# Editing a nanobody against a BrnT family toxin

The target was a bacterial BrnT family toxin: MVYTKNKSFSFEWDNLKSEKNLKKHGVSFELAMTVFDDPWAWITTDEKHSTVTEVREWIVGLSDNGVLVVVFTKRLHGKVYRIISARAASRRERRIYEDFKKLSF

The starting nanobody, numbered sequentially along its chain, was: QVQLVESGGGLVQPGGSLRLSCAASGFSFSFDSNYSVGWFRQAPGQGLEAVAAISIIGGGTYYADSVKGRFTISRDNSKNTLYLQMNSLRAEDTAVYYCAALKVENPDDFRRLLYWGQGTLVTVSS

Structure prediction before any mutation:
């Protein structure tokens, strides 16, 4: 599945993984895409689960339905964002998400 | 060696305009999506207030209610520079304005690295 978000980049994902993620976590990858428009979202690299050829990253941000953690990787020099998994953020993760907006680090 | 350098502050009359710039070095708006950036301000005797933020990946923006419709955040990736266009300035906009960047490292413990510019003073006075 490929979604073009704007002129700069697009999203892609495996449809079977999207269906499994929806069953497991109750989060569609369509909902997960909306996190990438949140100016307060933060991104970090998952060094533990990254490889030389596939850097996995987390984005934590507000979706159209609550704060999510979305795991993704960049393709084509950042023109394509591949969504790997998505779930609701934990209370701790939501707290950390709020800290930058309030500068409560 | 992340560095943020603000400029463009000054003395202006109510109703005037200023454009603040924040030149970033040590990371790239084009290639380092793991930094979040925004404008903050601190008025005399008050705490910091988030003024505006912009998504590095998407085009989403945030504005404090007190500045909506008057301030516009933007960025120029080719110059690695964040901007705040401030129109219809009011006395209550008087503050030191800071550019800040946040990097969150390590999803296991959410280590946070916060970088600040030196600040640029905006004074709105008759």
């Amino acid at each position: 599945m490929v979604y073009t978000k704007n002129k700069s980049f697009s999203f892609e994902w495996d449809n079977l993984k999207s269906e499994k993620n929806l069953k497991k976590h109750g989060v569609s990858f369509e909902l997960a895409m909306t996190v990438f428009d949140d100016p307060w979202a933060w991104i970090t690299t998952d060094e533990k689960h990254s490889t030389v050829t596939e850097v996995r990253e987390w984005i934590v941000g507000l979706s159209d339905n609550g704060v999510l953690v979305v795991v993704f990787t960049k393709r084509l020099h950042g023109k394509v964002y591949r969504i790997i998994s998505a779930r609701a953020a934990s209370r701790r993760e939501r707290r950390i998400y709020e800290d930058f907006k309030k500068l409560s680090f | 060696q992340v560095q943020l350098v603000e400029s463009g502050g000054g003395l202006v009359q109510p109703g005037g305009s200023l454009r603040l710039s924040c030149a970033a070095s040590g990371f790239s708006f084009s290639f380092d999506s793991n930094y979040s950036v925004g404008w903050f301000r601190q008025a005399p005797g008050q705490g910091l207030e988030a003024v505006a933020a912009i998504s590095i990946i998407g085009g989403g923006t945030y504005y404090a209610d007190s500045v909506k419709g008057r301030f516009t955040i933007s960025r120029d990736n080719s110059k690695n520079t964040l901007y705040l266009q401030m129109n219809s300035l009011r006395a209550e906009d008087t503050a030191v304005y800071y550019c800040a960047a946040l990097k969150v490292e390590n999803p296991d413990d959410f280590r946070r690295l916060l970088y600040w510019g030196q600040g640029t003073l905006v004074t709105v006075s008759s």

Nothing was measured; all structures and outcomes described here were computed predictions.

## S33R/F110V

S33R/F110V made a poorer predicted binder than the parent sequence, meaning the best design so far, here the starting one. In CDR3, Phe110 had rested against target Trp42, Trp58, Arg92, Glu93 and Ile96, whereas the smaller valine reached only Ile96. In CDR1, arginine lost the hydrogen bond from Ser33 to target Lys74. Either loss could have mattered, and neither edit was kept.

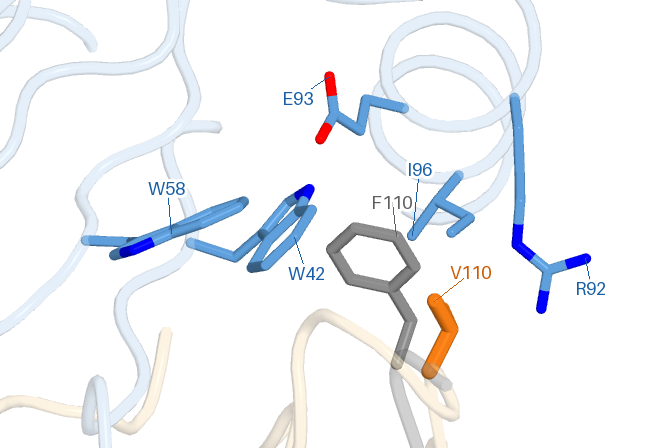
F110V beside target Trp42, Trp58 and Ile96, with the old side chain gray, the new one orange and target residues blue. Here and below, any dashes link polar atoms that lie close in one sampled model; the description keeps to bonds found in a majority of the models.

## T61W/E105Y

For T61W/E105Y, the prediction was worse binding. Position 61 in CDR2 and position 105 in CDR3 only grazed target Pro39 and Thr44, respectively, before and after. The rings may have acted indirectly, since binder Ser33 and Asn106 lost their hydrogen bonds to the target.

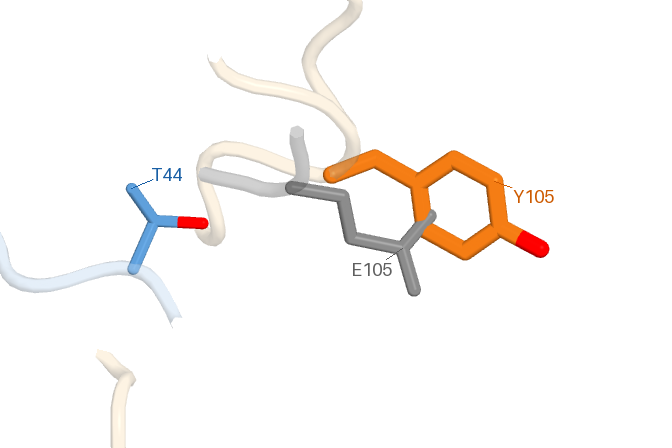
E105Y beside target Thr44.

## S36T/R112F

With S36T/R112F in place, modelled binding was weaker than for the parent sequence. Threonine preserved the CDR1 hydrogen bond to the backbone of target Ala41 and added contact with Trp40. In CDR3, phenylalanine lay against target Ile96 and Phe105 but could not replace the salt bridge from Arg112 to target Asp99, plausibly the costlier change.

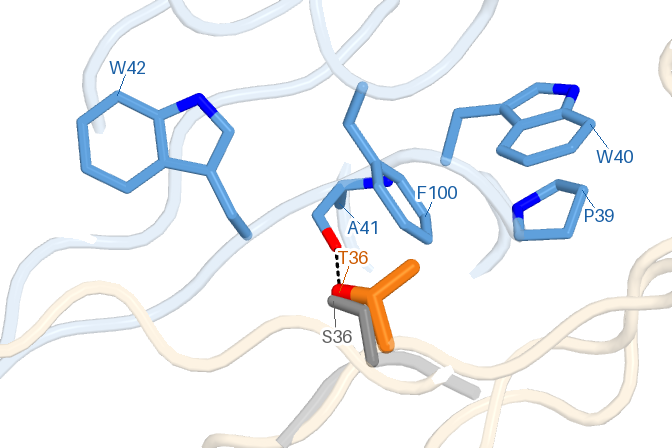
S36T beside target Trp40, Ala41 and Phe100.

## Y62M/D108W

Y62M/D108W gave a variant expected to bind less well than the parent sequence. Methionine in CDR2 still met target Trp40. In CDR3, tryptophan replaced a peripheral aspartate, reaching target Trp58 and bonding through its backbone to Arg92. Binder Asn106 and Asp109 lost their backbone hydrogen bonds, however, suggesting that the loop accommodated the indole at a price.

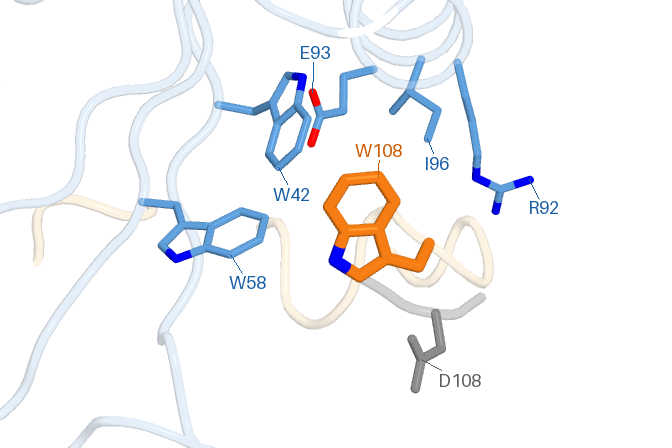
D108W near target Trp58 and Arg92, with the old binder overlaid on the new pose.

## S36L/V104N

In short, S36L/V104N was predicted to worsen binding. Leucine, lacking a hydroxyl, gave up the hydrogen bond to target Ala41. In CDR3, Val104 had touched target Trp42 and Thr44 and bonded to the latter through its backbone; the polar asparagine retained only the Trp42 contact.

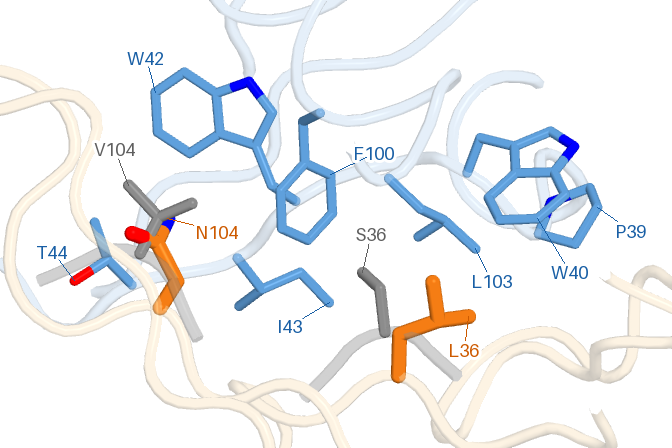
S36L/V104N among target Trp40, Trp42, Thr44 and Phe100.

## D109S

With D109S in place, predicted binding was stronger, and this variant became the parent sequence. The backbone at this CDR3 position bonded to target Arg92 as before, while binder Leu114 gained contact with target Phe100. The local contacts did not explain the benefit, although a small neutral residue may have let the loop settle better.

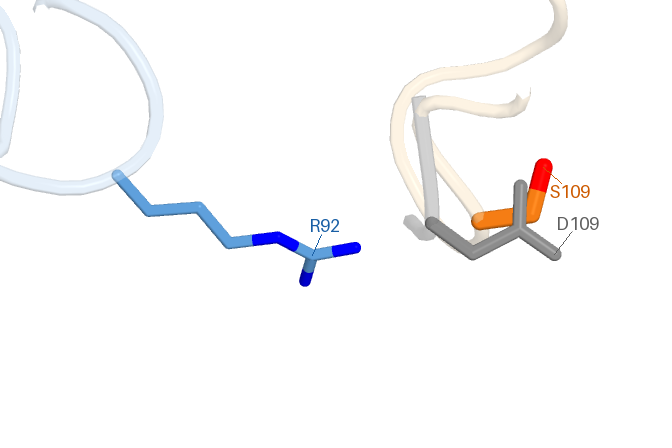
D109S beside target Arg92.

## S36I/R112V

S36I/R112V was expected to make a poorer binder than the new parent sequence. Isoleucine spread across target Trp40, Ala41, Trp42 and Phe100, and valine met Phe100 and Phe105. The added nonpolar contact apparently did not repay the lost hydrogen bond to target Ala41 and salt bridge to Asp99.

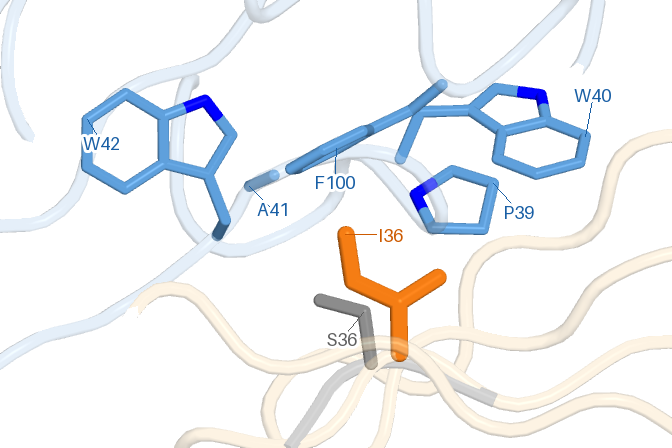
S36I among target Trp40, Ala41, Trp42 and Phe100.

## P107R/S109D

For P107R/S109D, the prediction was essentially unchanged binding, and the parent sequence stood. Replacing Pro107 in CDR3 traded contact with target Thr44 for a salt bridge to Asp46. The restored Asp109 made no lasting contact, and CDR2 lost its hydrogen bonds to target Phe36. Gains and losses may have cancelled.

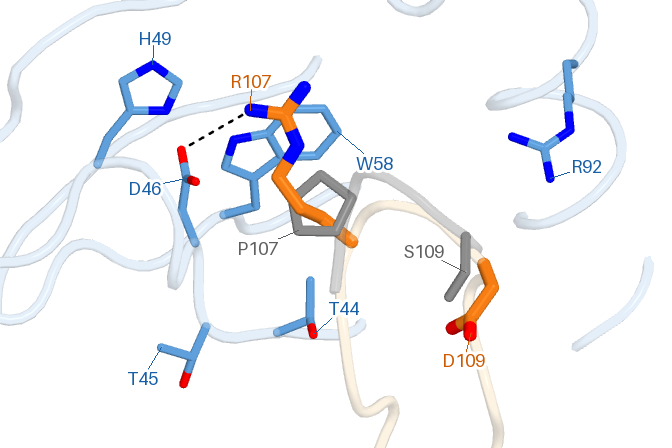
P107R/S109D near target Thr44, Asp46, Trp58 and Arg92.

## G60S/L102A

With G60S/L102A in place, computed binding was weaker than for the parent sequence. Serine turned a glancing CDR2 contact into a hydrogen bond with the backbone of target Asp37. Shortening Leu102 in CDR3 removed its contact with target Phe100, which framework Phe40 also lost. Loosening this hydrophobic cluster probably outweighed the polar gain.

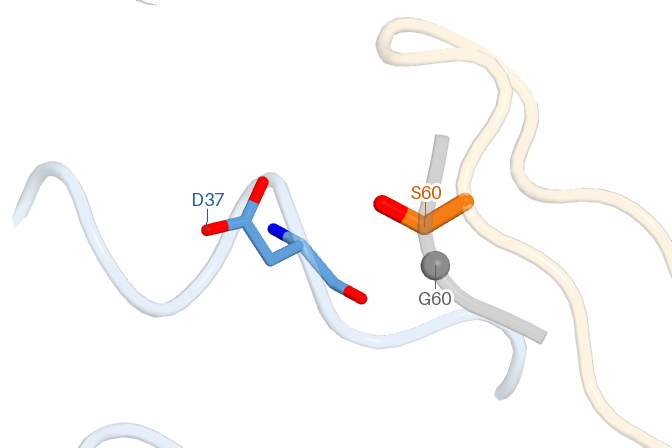
G60S beside target Asp37.

## G58W

G58W alone gave a poorer predicted binder than the parent sequence. Gly58 in CDR2 had formed a backbone-to-backbone hydrogen bond with target Phe36. Tryptophan covered a broad target patch including Phe9, Phe11, Met33 and Phe36, but the bond disappeared. Glycine's small size and flexibility may have permitted a close approach worth more than the extra surface.

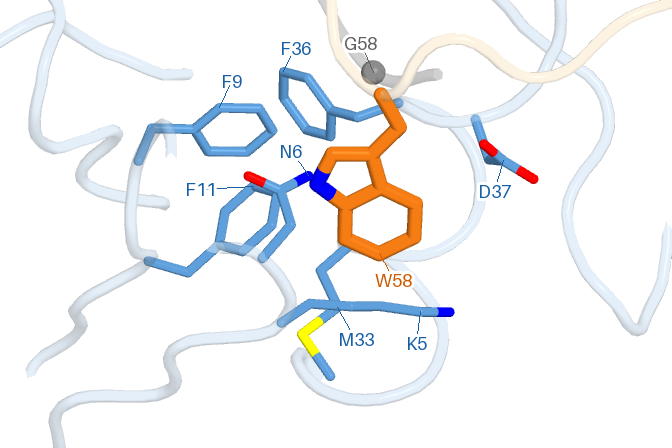
G58W among target Phe9, Phe11, Met33 and Phe36.

## S55K/P107Q

In brief, S55K/P107Q was predicted to bind far worse. Ser55 in CDR2 had bonded to the backbone of target Phe36, and Pro107 had lain against target Thr44, Asp46 and Trp58. The variant could not be placed reliably on the target, so crowding by lysine and loss of proline's rigidity remained conjectures.

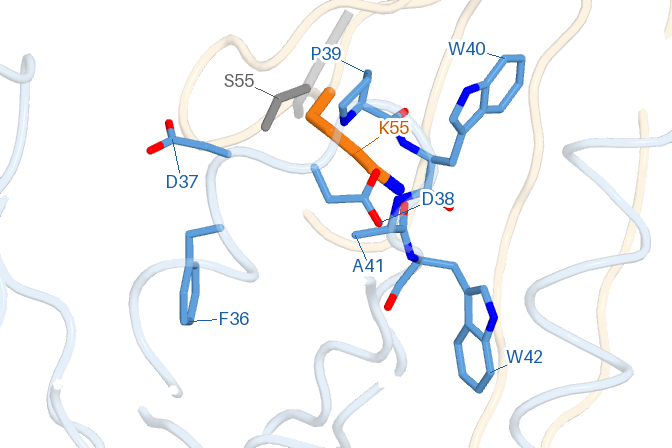
S55K near target Phe36, Asp37 and Pro39, with the variant overlaid on the earlier pose.

## G60Y/L114A

With G60Y/L114A in place, modelled binding was far weaker than for the parent sequence. Tyrosine leaned on target Asp37, but binder Ser55 and Gly58 lost their hydrogen bonds to target Phe36. In CDR3, alanine lost the contact that Leu114 had made with target Phe100. Disturbing both regions together may explain the large decline.

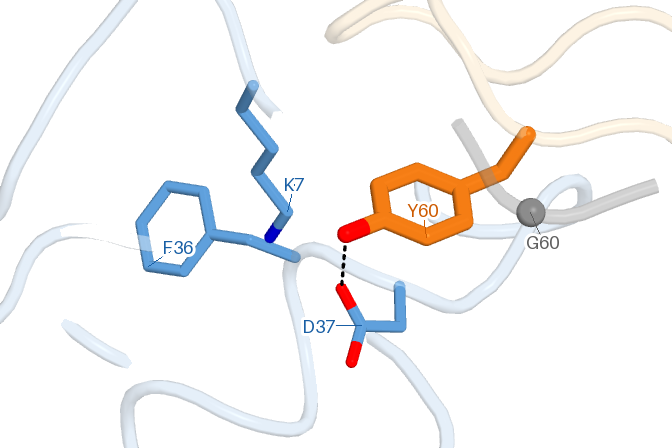
G60Y near target Lys7, Phe36 and Asp37.

## V104L/F110W

V104L/F110W was predicted to bind less well than the parent sequence. Leucine retained valine's contact with target Trp42 and its backbone bond to Thr44. Tryptophan kept target Arg92 and Ile96 but lost Trp42, Trp58 and Glu93, suggesting that the larger ring fitted poorly where phenylalanine had sat.

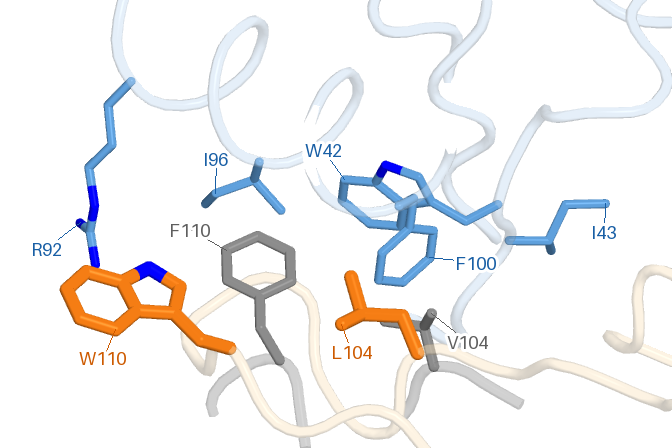
V104L/F110W near target Trp42, Arg92 and Ile96, with the old binder overlaid on the new pose.

## Y62I/S109D

For Y62I/S109D, the prediction was much worse binding, with no dependable arrangement of the complex. Tyr62 had lain against target Pro39 and Trp40, rings that a branched isoleucine might cover poorly. The variant also reversed the favorable D109S edit, so the decline could not be assigned to position 62 alone.

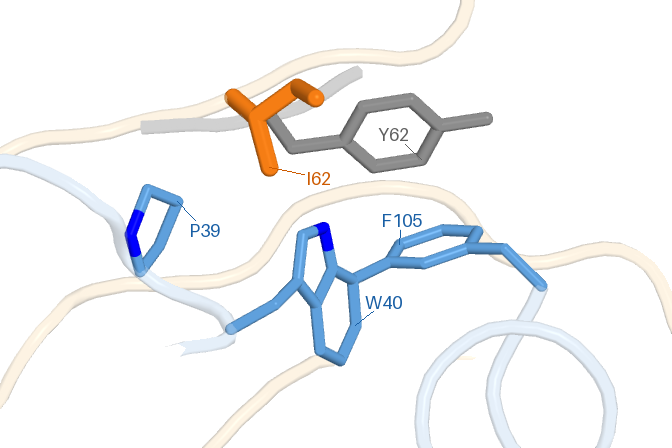
Y62I near target Pro39, Trp40 and Phe105.

## L102F/N106G

With L102F/N106G in place, predicted binding was stronger than for the parent sequence, and both edits were carried forward. Leu102 had touched only target Phe100, whereas phenylalanine also reached Trp42, Asp99 and Phe105. Glycine preserved the backbone bond from position 106 to target Thr44. In CDR1, Asp32 gained a salt bridge to target Lys74 as Ser33 lost its bond there. Better filling of the aromatic patch was a plausible cause, though neither edit was tried alone.

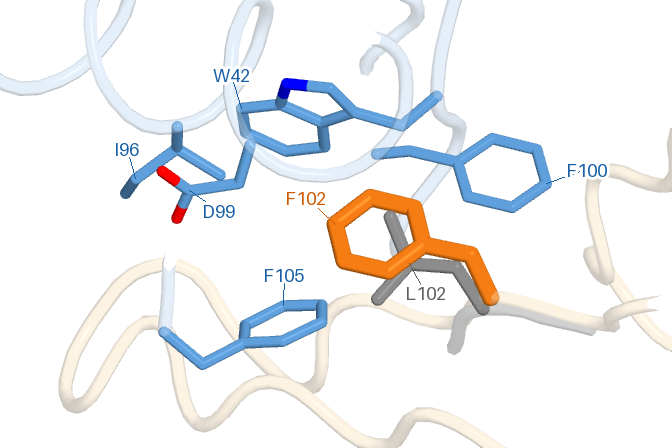
L102F among target Trp42, Asp99, Phe100 and Phe105.

## V37R/E105I

V37R/E105I made a better predicted binder, and this variant became the parent sequence. Position 37 in CDR1 and position 105 in CDR3 remained marginal to target Phe100 and Thr44, respectively, so the contacts offered no explanation. Both edits made the binder's net charge more positive, which might have suited acidic residues on this face of the target.

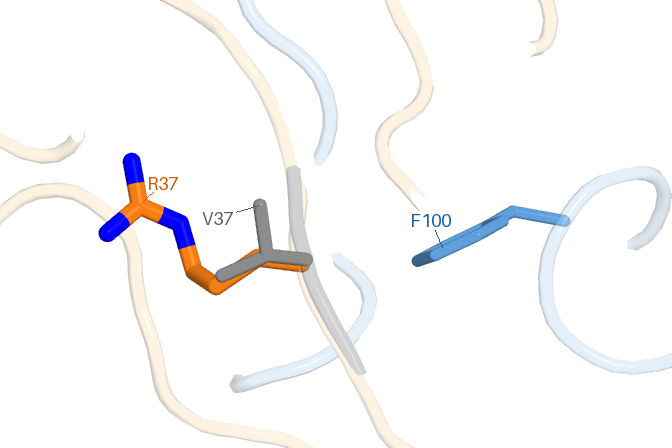
V37R near target Phe100.

## R37E/A53Y

For R37E/A53Y, the computed result was far worse binding. Glutamate made no persistent contact. Ala53 in CDR2 had sat against target Trp40, and tyrosine extended to Pro39 and Phe100, but the binder shifted: Ser36 lost its bond to target Ala41, and Phe40 left target Trp40. The ring may have acted as a wedge, although the charge reversal could also have contributed. Neither edit was kept.

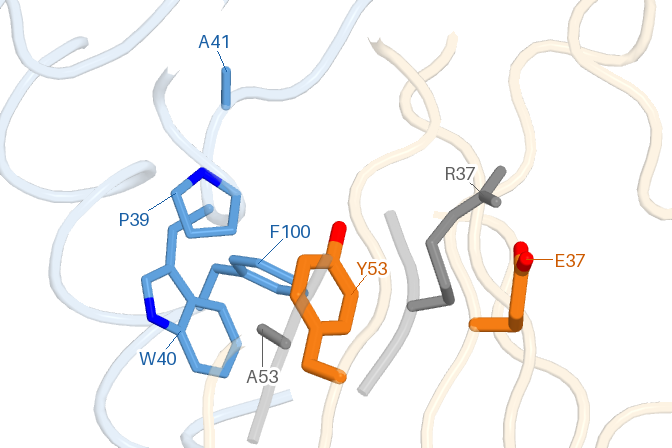
R37E/A53Y near target Pro39, Trp40, Ala41 and Phe100.

## The resulting design and the target's preferences

The best design carried V37R/L102F/E105I/N106G/D109S and was predicted to bind far better than the starting nanobody: QVQLVESGGGLVQPGGSLRLSCAASGFSFSFDSNYSRGWFRQAPGQGLEAVAAISIIGGGTYYADSVKGRFTISRDNSKNTLYLQMNSLRAEDTAVYYCAAFKVIGPDSFRRLLYWGQGTLVTVSS

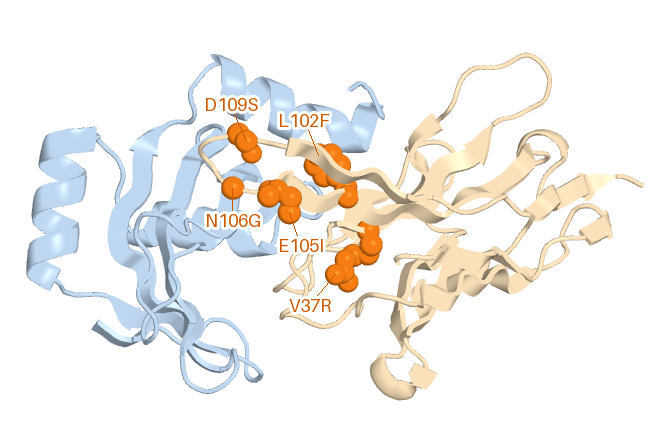
The final complex, with the target pale blue, the binder pale orange and side chains that differ from the start shown as orange spheres.

The predictions favored a closely fitted hydrophobic interface. Binder Phe102 and Leu114 covered the region around target Phe100 and Phe105, while binder Phe40, Ala53 and Tyr62 met target Trp40. At binder position 110, phenylalanine reached target Trp42 and Trp58, which neither valine nor tryptophan did.

Around this core, the predictions favored small binder residues and specific polar contacts: serine at 36, 55 and 109, glycine at 58, backbone bonds from Val104 and Gly106 to target Thr44, and Arg112 paired with target Asp99. Binder Arg37 and Ile105 were favored together, for no evident structural reason.

They disfavored bulk at the small CDR2 positions, alanine at 102 or 114, and trading hydrogen bonds or salt bridges for more nonpolar surface. Only D109S and G58W were examined alone, so the other preferences remained inferences from paired edits and modelled contacts.